User: What surface of this YybH family protein does the nanobody cover?

Target: MNKPVYTTALEAEAAFYDALARSDLDAMMQVWSEDDEVVCIHPDGARIVGLRAVHESWRQLFAGGTRLAVSVSQRIVAGNSLLATHNVIEHVALPGDERIAPPMIATNIYASGPRGWKMIMHHASPALETQHAVTHDGPRIVH

Starting nanobody: DVQLQASGGGSVQAGGSLRLSCVASQNLNERSEMGWYRQVPGSQRERVALIIAVWTFMAGSVEGRFTISRDNAKNSIYLQMNNLKPEDSAVYYCRAALGKSYWGQGTQVTVSS

In silico complex, binder last:
């Protein structure tokens, strides 16, 4: 099977979440860089360094083979032609079930290299409900 | 080879609570898919709760009444069952997916009217 080449960080991110939704280990590992040292921090707090260890951590998560309904929201993008940082809120549910697991906040980092855009870091943590969002009686700073 | 031991079943009146435990014989990773299933005689086993990594999912029939949790230090998952109803009566089985499915022996829950 031909290896995909992602022409944008957004394409790589779409592939990442599609692989997560399908519990597809081969597709997941196609998203990760083979040319850089990679880091994955799962919501359980484990800091996993190196492609072999990252591969094993996804294998463990996918061992049950359960398909998920996955979407992201509130994407914040920063970066340049070589490096992209995406921050998203992750929403995960069982397909056909409107109940959603508690959301996660993720920072995903992608690098552009000889094989296209690839993930070099994934950091997800539980999105704890913050105590009431700050109510602004004055002007808000945007940008 | 992984062995799972489920416990905590018993008889309660409707509206009561029980907490089921499932202990694995060896260290399970924090990301493993595990769950609780139940079966009444003559029916197929149905999934009640699922935990994958930190994500938890509850069947609609138990939503708001049951909670699944994991304690990785004890190699255990739990099912907290509140506001029990007679239709919750079943044998409850825990499962771990570690490349193949591993099942506990089951624990009986009986809820009387």
């Amino acid at each position: 099977m031909n290896k995909p080449v992602y022409t944008t960080a957004l394409e790589a991110e779409a592939a990442f979440y599609d692989a997560l939704a399908r519990s597809d280990l081969d597709a997941m590992m196609q998203v990760w860089s083979e040319d850089d040292e990679v880091v994955c921090i799962h919501p359980d707090g484990a800091r996993i360094v190196g492609l072999r260890a990252v591969h094993e951590s996804w294998r463990q998560l996918f061992a049950g083979g359960t398909r998920l309904a996955v979407s992201v929201s509130q994407r914040i993008v920063a970066g340049n032609s070589l490096l992209a940082t995406h921050n998203v809120i992750e929403h995960v549910a069982l397909p056909g079930d409107e109940r959603i697991a508690p959301p996660m906040i993720a920072t995903n980092i992608y690098a552009s290299g000889p094989r296209g855009w690839k993930m070099i870091m994934h950091h997800a943590s539980p999105a704890l409900e913050t105590q009431h969002a700050v109510t602004h009686d004055g002007p808000r700073i945007v940008h | 080879d992984v062995q799972l031991q489920a416990s905590g079943g018993g008889s309660v009146q409707a509206g009561g609570s029980l907490r089921l435990s499932c202990v694995a014989s060896q260290n399970l990773n924090e990301r493993s898919e595990m769950g609780w299933y139940r079966q009444v005689p003559g029916s197929q086993r149905e999934r009640v709760a699922l935990i994958i990594a930190v994500w938890t999912f509850m069947a609609g029939s138990v939503e708001g009444r049951f909670t699944i949790s994991r304690d990785n230090a004890k190699n255990s998952i739990y099912l907290q069952m509140n506001n029990l109803k007679p239709e919750d009566s079943a044998v409850y089985y825990c499962r771990a997916a570690l490349g193949k499915s591993y099942w506990g022996q089951g624990t009986q829950v009986t809820v009387s009217s």

Advisor: It covers one side of a helix, nearby loops and adjoining strands, mainly through CDR1 and CDR2. The patch includes the target's acidic D44 and nonpolar L61, L68, V92 and L94. Numbering runs sequentially along each chain, with no antibody scheme. Every structure and binding outcome here is computed rather than measured.

User: What do V54→F, W55→R and M58→Y do in the nanobody's CDR2?

Advisor: Predicted binding is stronger, making this the best design so far. F54 keeps valine's contacts with target P43 and D44, trading M104 for H42 and L61. W55 lies against a nonpolar patch including target L20, L61 and L68, whereas R55 forms a salt bridge with target E90 and rests along V92, A101 and M104. Y58 loses methionine's backbone hydrogen bond to target R99. This step alone cannot apportion the credit.

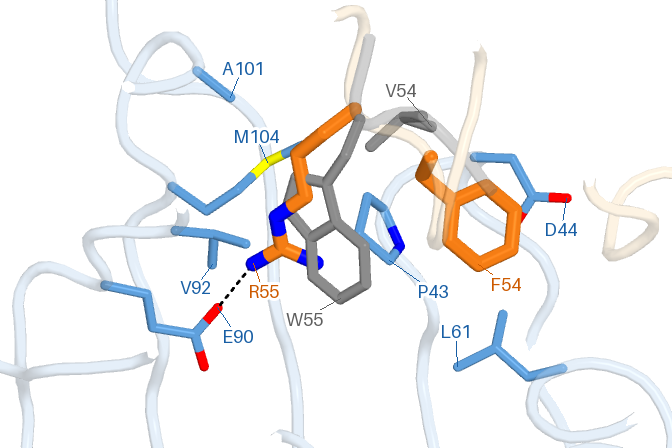
W55→R and V54→F near target D44, L61 and E90, with old side chains gray, new ones orange and target residues blue. Here and below, any dashes link polar atoms that lie close in one sampled model; the discussion ignores those that don't recur across predictions.

User: And reversing just one mutation, with R55→W?

Advisor: It scores below the best design so far, so R55 stays. Tryptophan regains the target leucines but gives up E90. Arginine probably suits this spot because its chain covers nonpolar surface while its tip pairs with an acid.

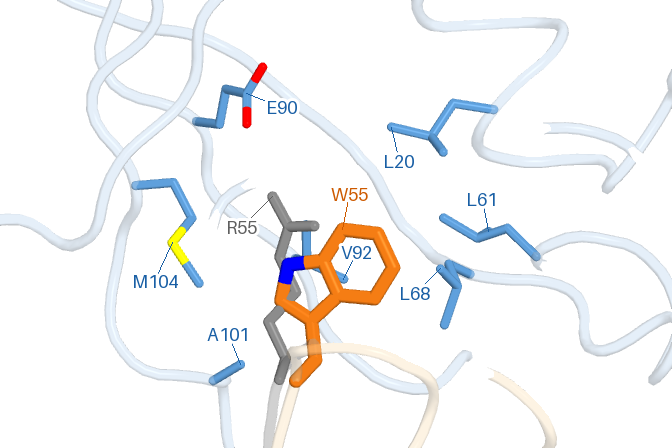
R55→W among target L20, L61, L68 and E90.

User: What about E33→Y, F54→V and T56→I?

Advisor: This is a far poorer predicted binder. It has no reliable placement, so its contacts are unknown. It removes E33's hydrogen bonds to target T66 and shrinks the ring at 54 to valine, either of which could matter.

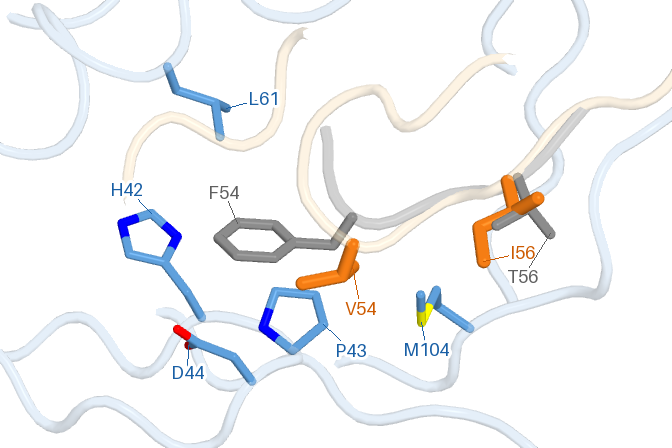
F54→V and T56→I, laid onto the earlier pose near target H42, P43, D44 and L61.

User: How do E30→D, E33→W and Y58→R fare?

Advisor: They are predicted to weaken binding greatly. The nanobody sits differently: D30 pairs with target R99, W33 lies against target D44 instead of bonding to T66, and R58 grazes target Q60. A new salt bridge evidently need not make up for losing the earlier arrangement.

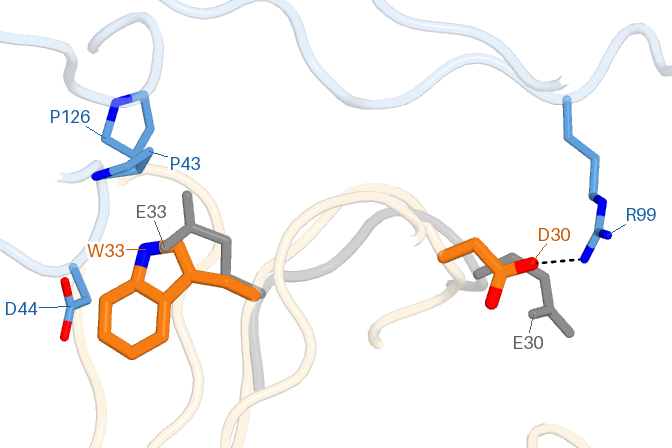
E33→W and E30→D near target D44 and R99, with the old binder laid onto the new pose.

User: Suppose the step is E33→S, Y58→F and, in CDR3, G99→K?

Advisor: Predicted binding is much weaker, and the model cannot settle on a complex. Nanobody Y58 and G99 only skim the target, while serine may be too short to replace E33's bonds to target T66. That makes E33→S a suspect, though it is not isolated.

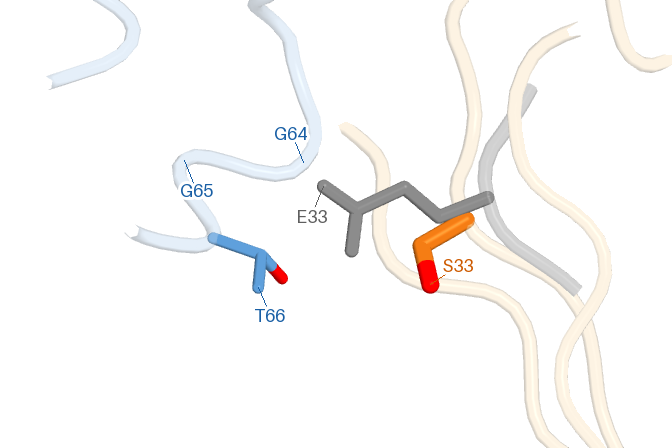
E33→S, laid onto the earlier pose beside target G64, G65 and T66.

User: What happens with F54→L, T56→R and F57→E?

Advisor: The variant scores far below the best design so far, with no trustworthy pose. Marginal T56 gains a charge, and both rings go. F57 covers target V92, A93, L94 and A101, a largely nonpolar surface that would probably accommodate glutamate poorly.

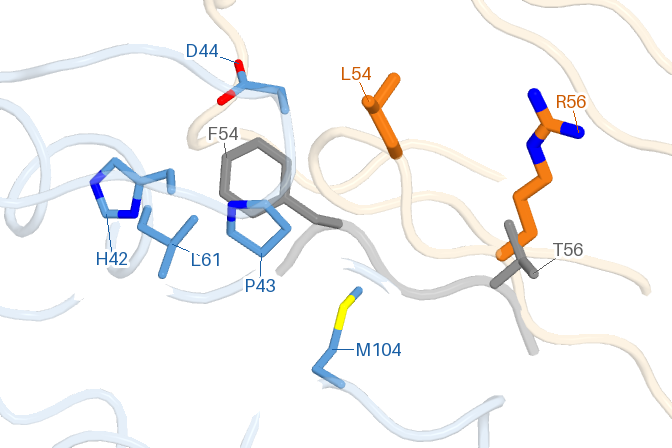
F54→L and T56→R, laid onto the earlier pose near target H42, P43, D44 and L61.

User: And E30→S, T56→I and G99→A?

Advisor: These give a better predicted binder, and all are carried forward. E30 holds a negative charge near target D44, whereas S30 hydrogen-bonds to it. Nanobody I56 only brushes target A101, and nanobody A99 makes no lasting contact. Relieved repulsion is a plausible explanation, though the mutations are not separated.

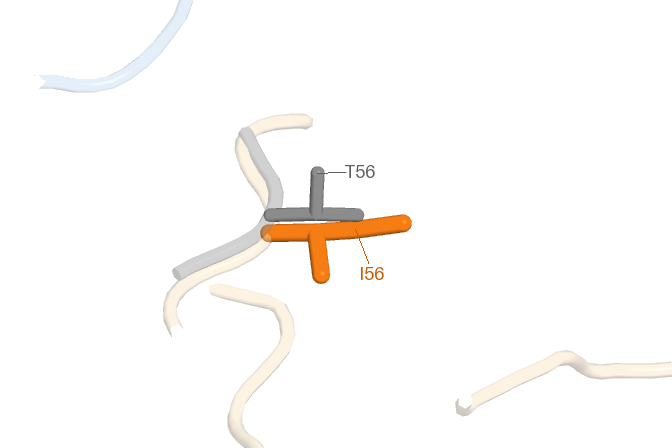
T56→I, with no target residue close enough to draw.

User: How about S30→Y, A53→E and F57→L?

Advisor: Predicted binding is far weaker, and the placement is uncertain. The step removes serine's bond to target D44, puts a charge where A53 touches target L61, and takes away the ring over target V92 and L94. Any of these could contribute.

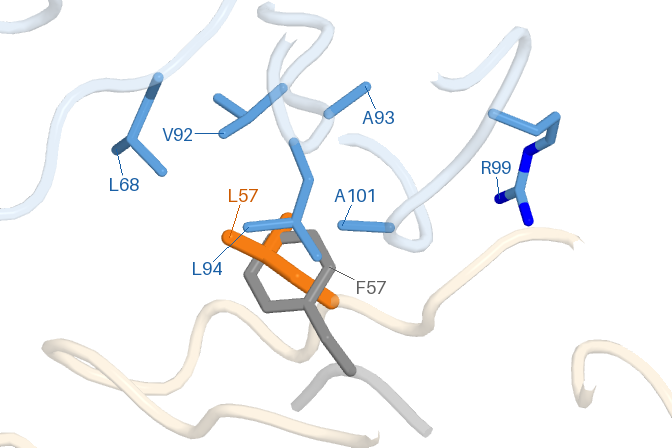
F57→L near target V92, A93, L94 and A101.

User: What does I52→V do alone?

Advisor: It is predicted to strengthen binding, and becomes part of the best design so far. Valine touches target T66 and L68 just as isoleucine does. Nanobody L50 gains contact with target L94, while nanobody A53 loses target L61. The smaller side chain may let CDR2 settle differently, but the contacts do not clearly explain the gain.

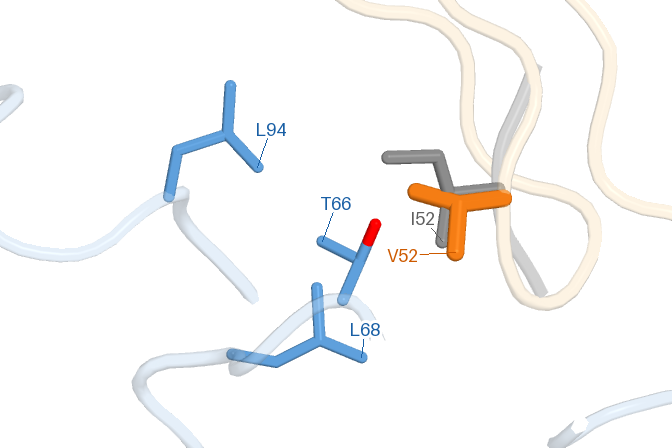
I52→V beside target T66, L68 and L94.

User: What about E33→T, V52→S and R55→F?

Advisor: The result is a much poorer predicted binder, without a dependable pose. It replaces the glutamate bonded to target T66, makes the contact with target L68 polar, and removes the charge paired with target E90. Their separate costs are unknown.

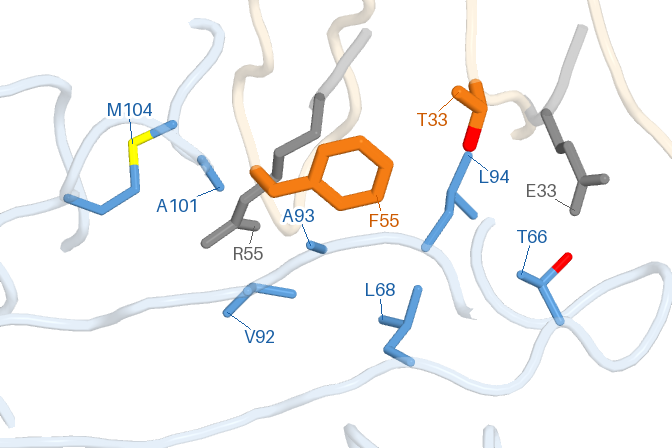
R55→F and E33→T near target T66, L68, V92 and M104.

User: And S30→R, S32→R and F54→Y?

Advisor: Predicted binding is about the same, so the best design so far stays. Y54 keeps phenylalanine's contacts. R30 touches target D44 but loses serine's hydrogen bond. R32 makes fuller contact with target Q60, yet approaches the like charge of target R59, and nanobody N29 gains a hydrogen bond to Q60. Gains and losses may cancel.

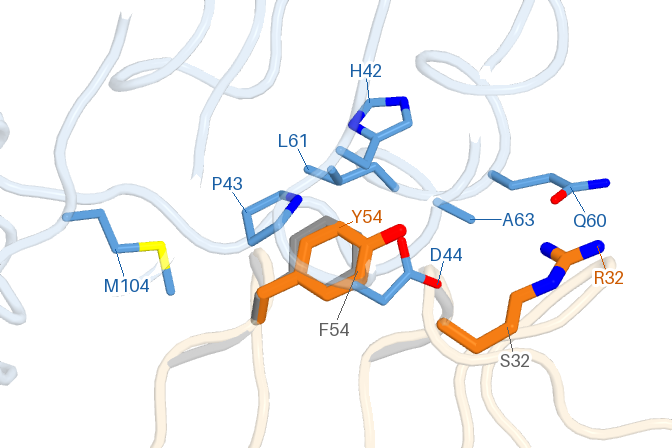
F54→Y and S32→R near target H42, D44, Q60 and L61.

User: What comes of V52→E with R95→N and A97→G in CDR3?

Advisor: They score far below the best design so far, and no convincing complex emerges. Nanobody R95 and A97 have only glancing contacts around target G64. A charge against target L68 seems the likelier problem, although CDR3 could also change shape.

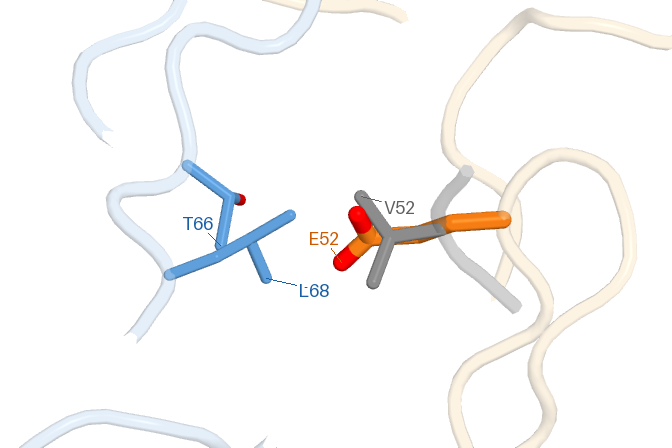
V52→E, laid onto the earlier pose beside target T66 and L68.

User: Does N29→L in CDR1 change anything?

Advisor: It is predicted to weaken binding and is not kept. Asparagine only grazes target Q60, and leucine makes no stable contact. However, nanobody S30 loses target D44 and nanobody R31 loses target L61, suggesting that N29 helps position its neighbors.

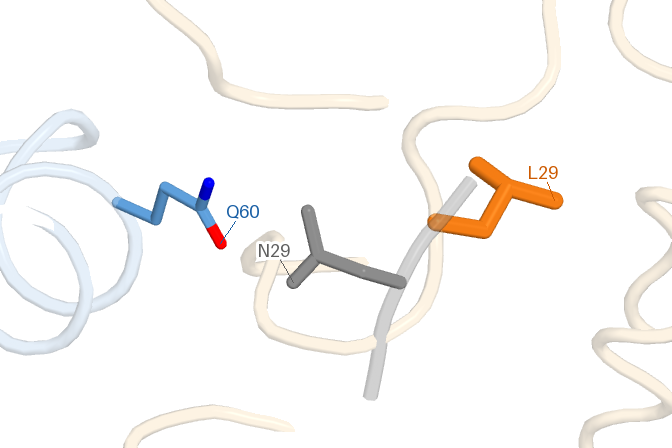
N29→L near target Q60.

User: How do R55→L, F57→W and R95→L fare?

Advisor: Predicted binding is much weaker, with no credible placement. Leucine at 55 cannot pair with target E90, and tryptophan may crowd the surface around target V92 and L94. Nanobody R95 has little direct contact to lose, but no cause is isolated.

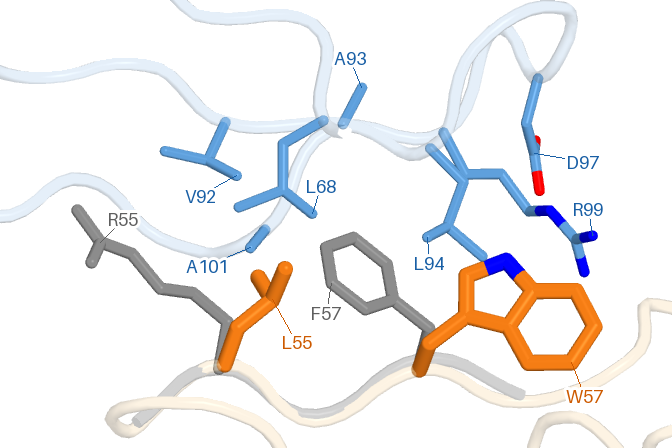
F57→W and R55→L, laid onto the earlier pose near target V92, L94 and A101.

User: And R31→E, R55→Y and L98→I?

Advisor: This variant is a far poorer predicted binder, and its pose shifts. E31 loses arginine's contacts with target S57, Q60 and L61. Y55 keeps nonpolar contacts but lacks the salt bridge to target E90, while I98 remains peripheral. Nanobody S30 also loses target D44. Nanobody R47 gains a salt bridge to target D97, apparently too little to compensate.

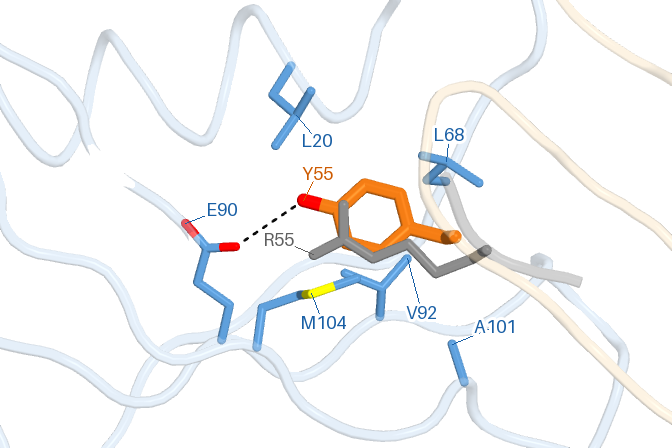
R55→Y among target L68, E90, V92 and M104.

User: Which design comes out best overall?

Advisor: The one carrying E30→S, I52→V, V54→F, W55→R, T56→I, M58→Y and G99→A. Its predicted binding is far stronger than the starting nanobody's, and its interface is modelled with confidence.

Final nanobody: DVQLQASGGGSVQAGGSLRLSCVASQNLNSRSEMGWYRQVPGSQRERVALIVAFRIFYAGSVEGRFTISRDNAKNSIYLQMNNLKPEDSAVYYCRAALAKSYWGQGTQVTVSS

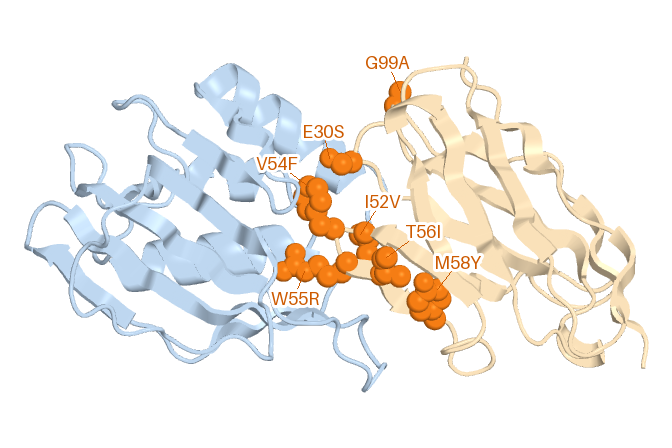
The final complex, with the target pale blue, the binder pale orange and side chains that differ from the start as orange spheres.

User: So what does this target want from a binder?

Advisor: The predictions favor nonpolar contact combined with well-placed polar partners. Single mutations give the clearest evidence: arginine over tryptophan at nanobody 55, reaching target E90; valine over isoleucine at 52, against target T66 and L68; and asparagine over leucine at 29, probably supporting CDR1.

Combined mutations suggest keeping an aromatic ring at nanobody 54 against target H42, P43, D44 and L61, and phenylalanine at 57 over target V92 and L94. They also favor serine at 30 for target D44, arginine at 31 for target Q60, and glutamate at 33 for target T66.

The predictions caution against an acid beside target D44, charges at nanobody 52, 53 or 57 where they would meet nonpolar surface, and trading the salt bridge to target E90 for hydrophobic bulk.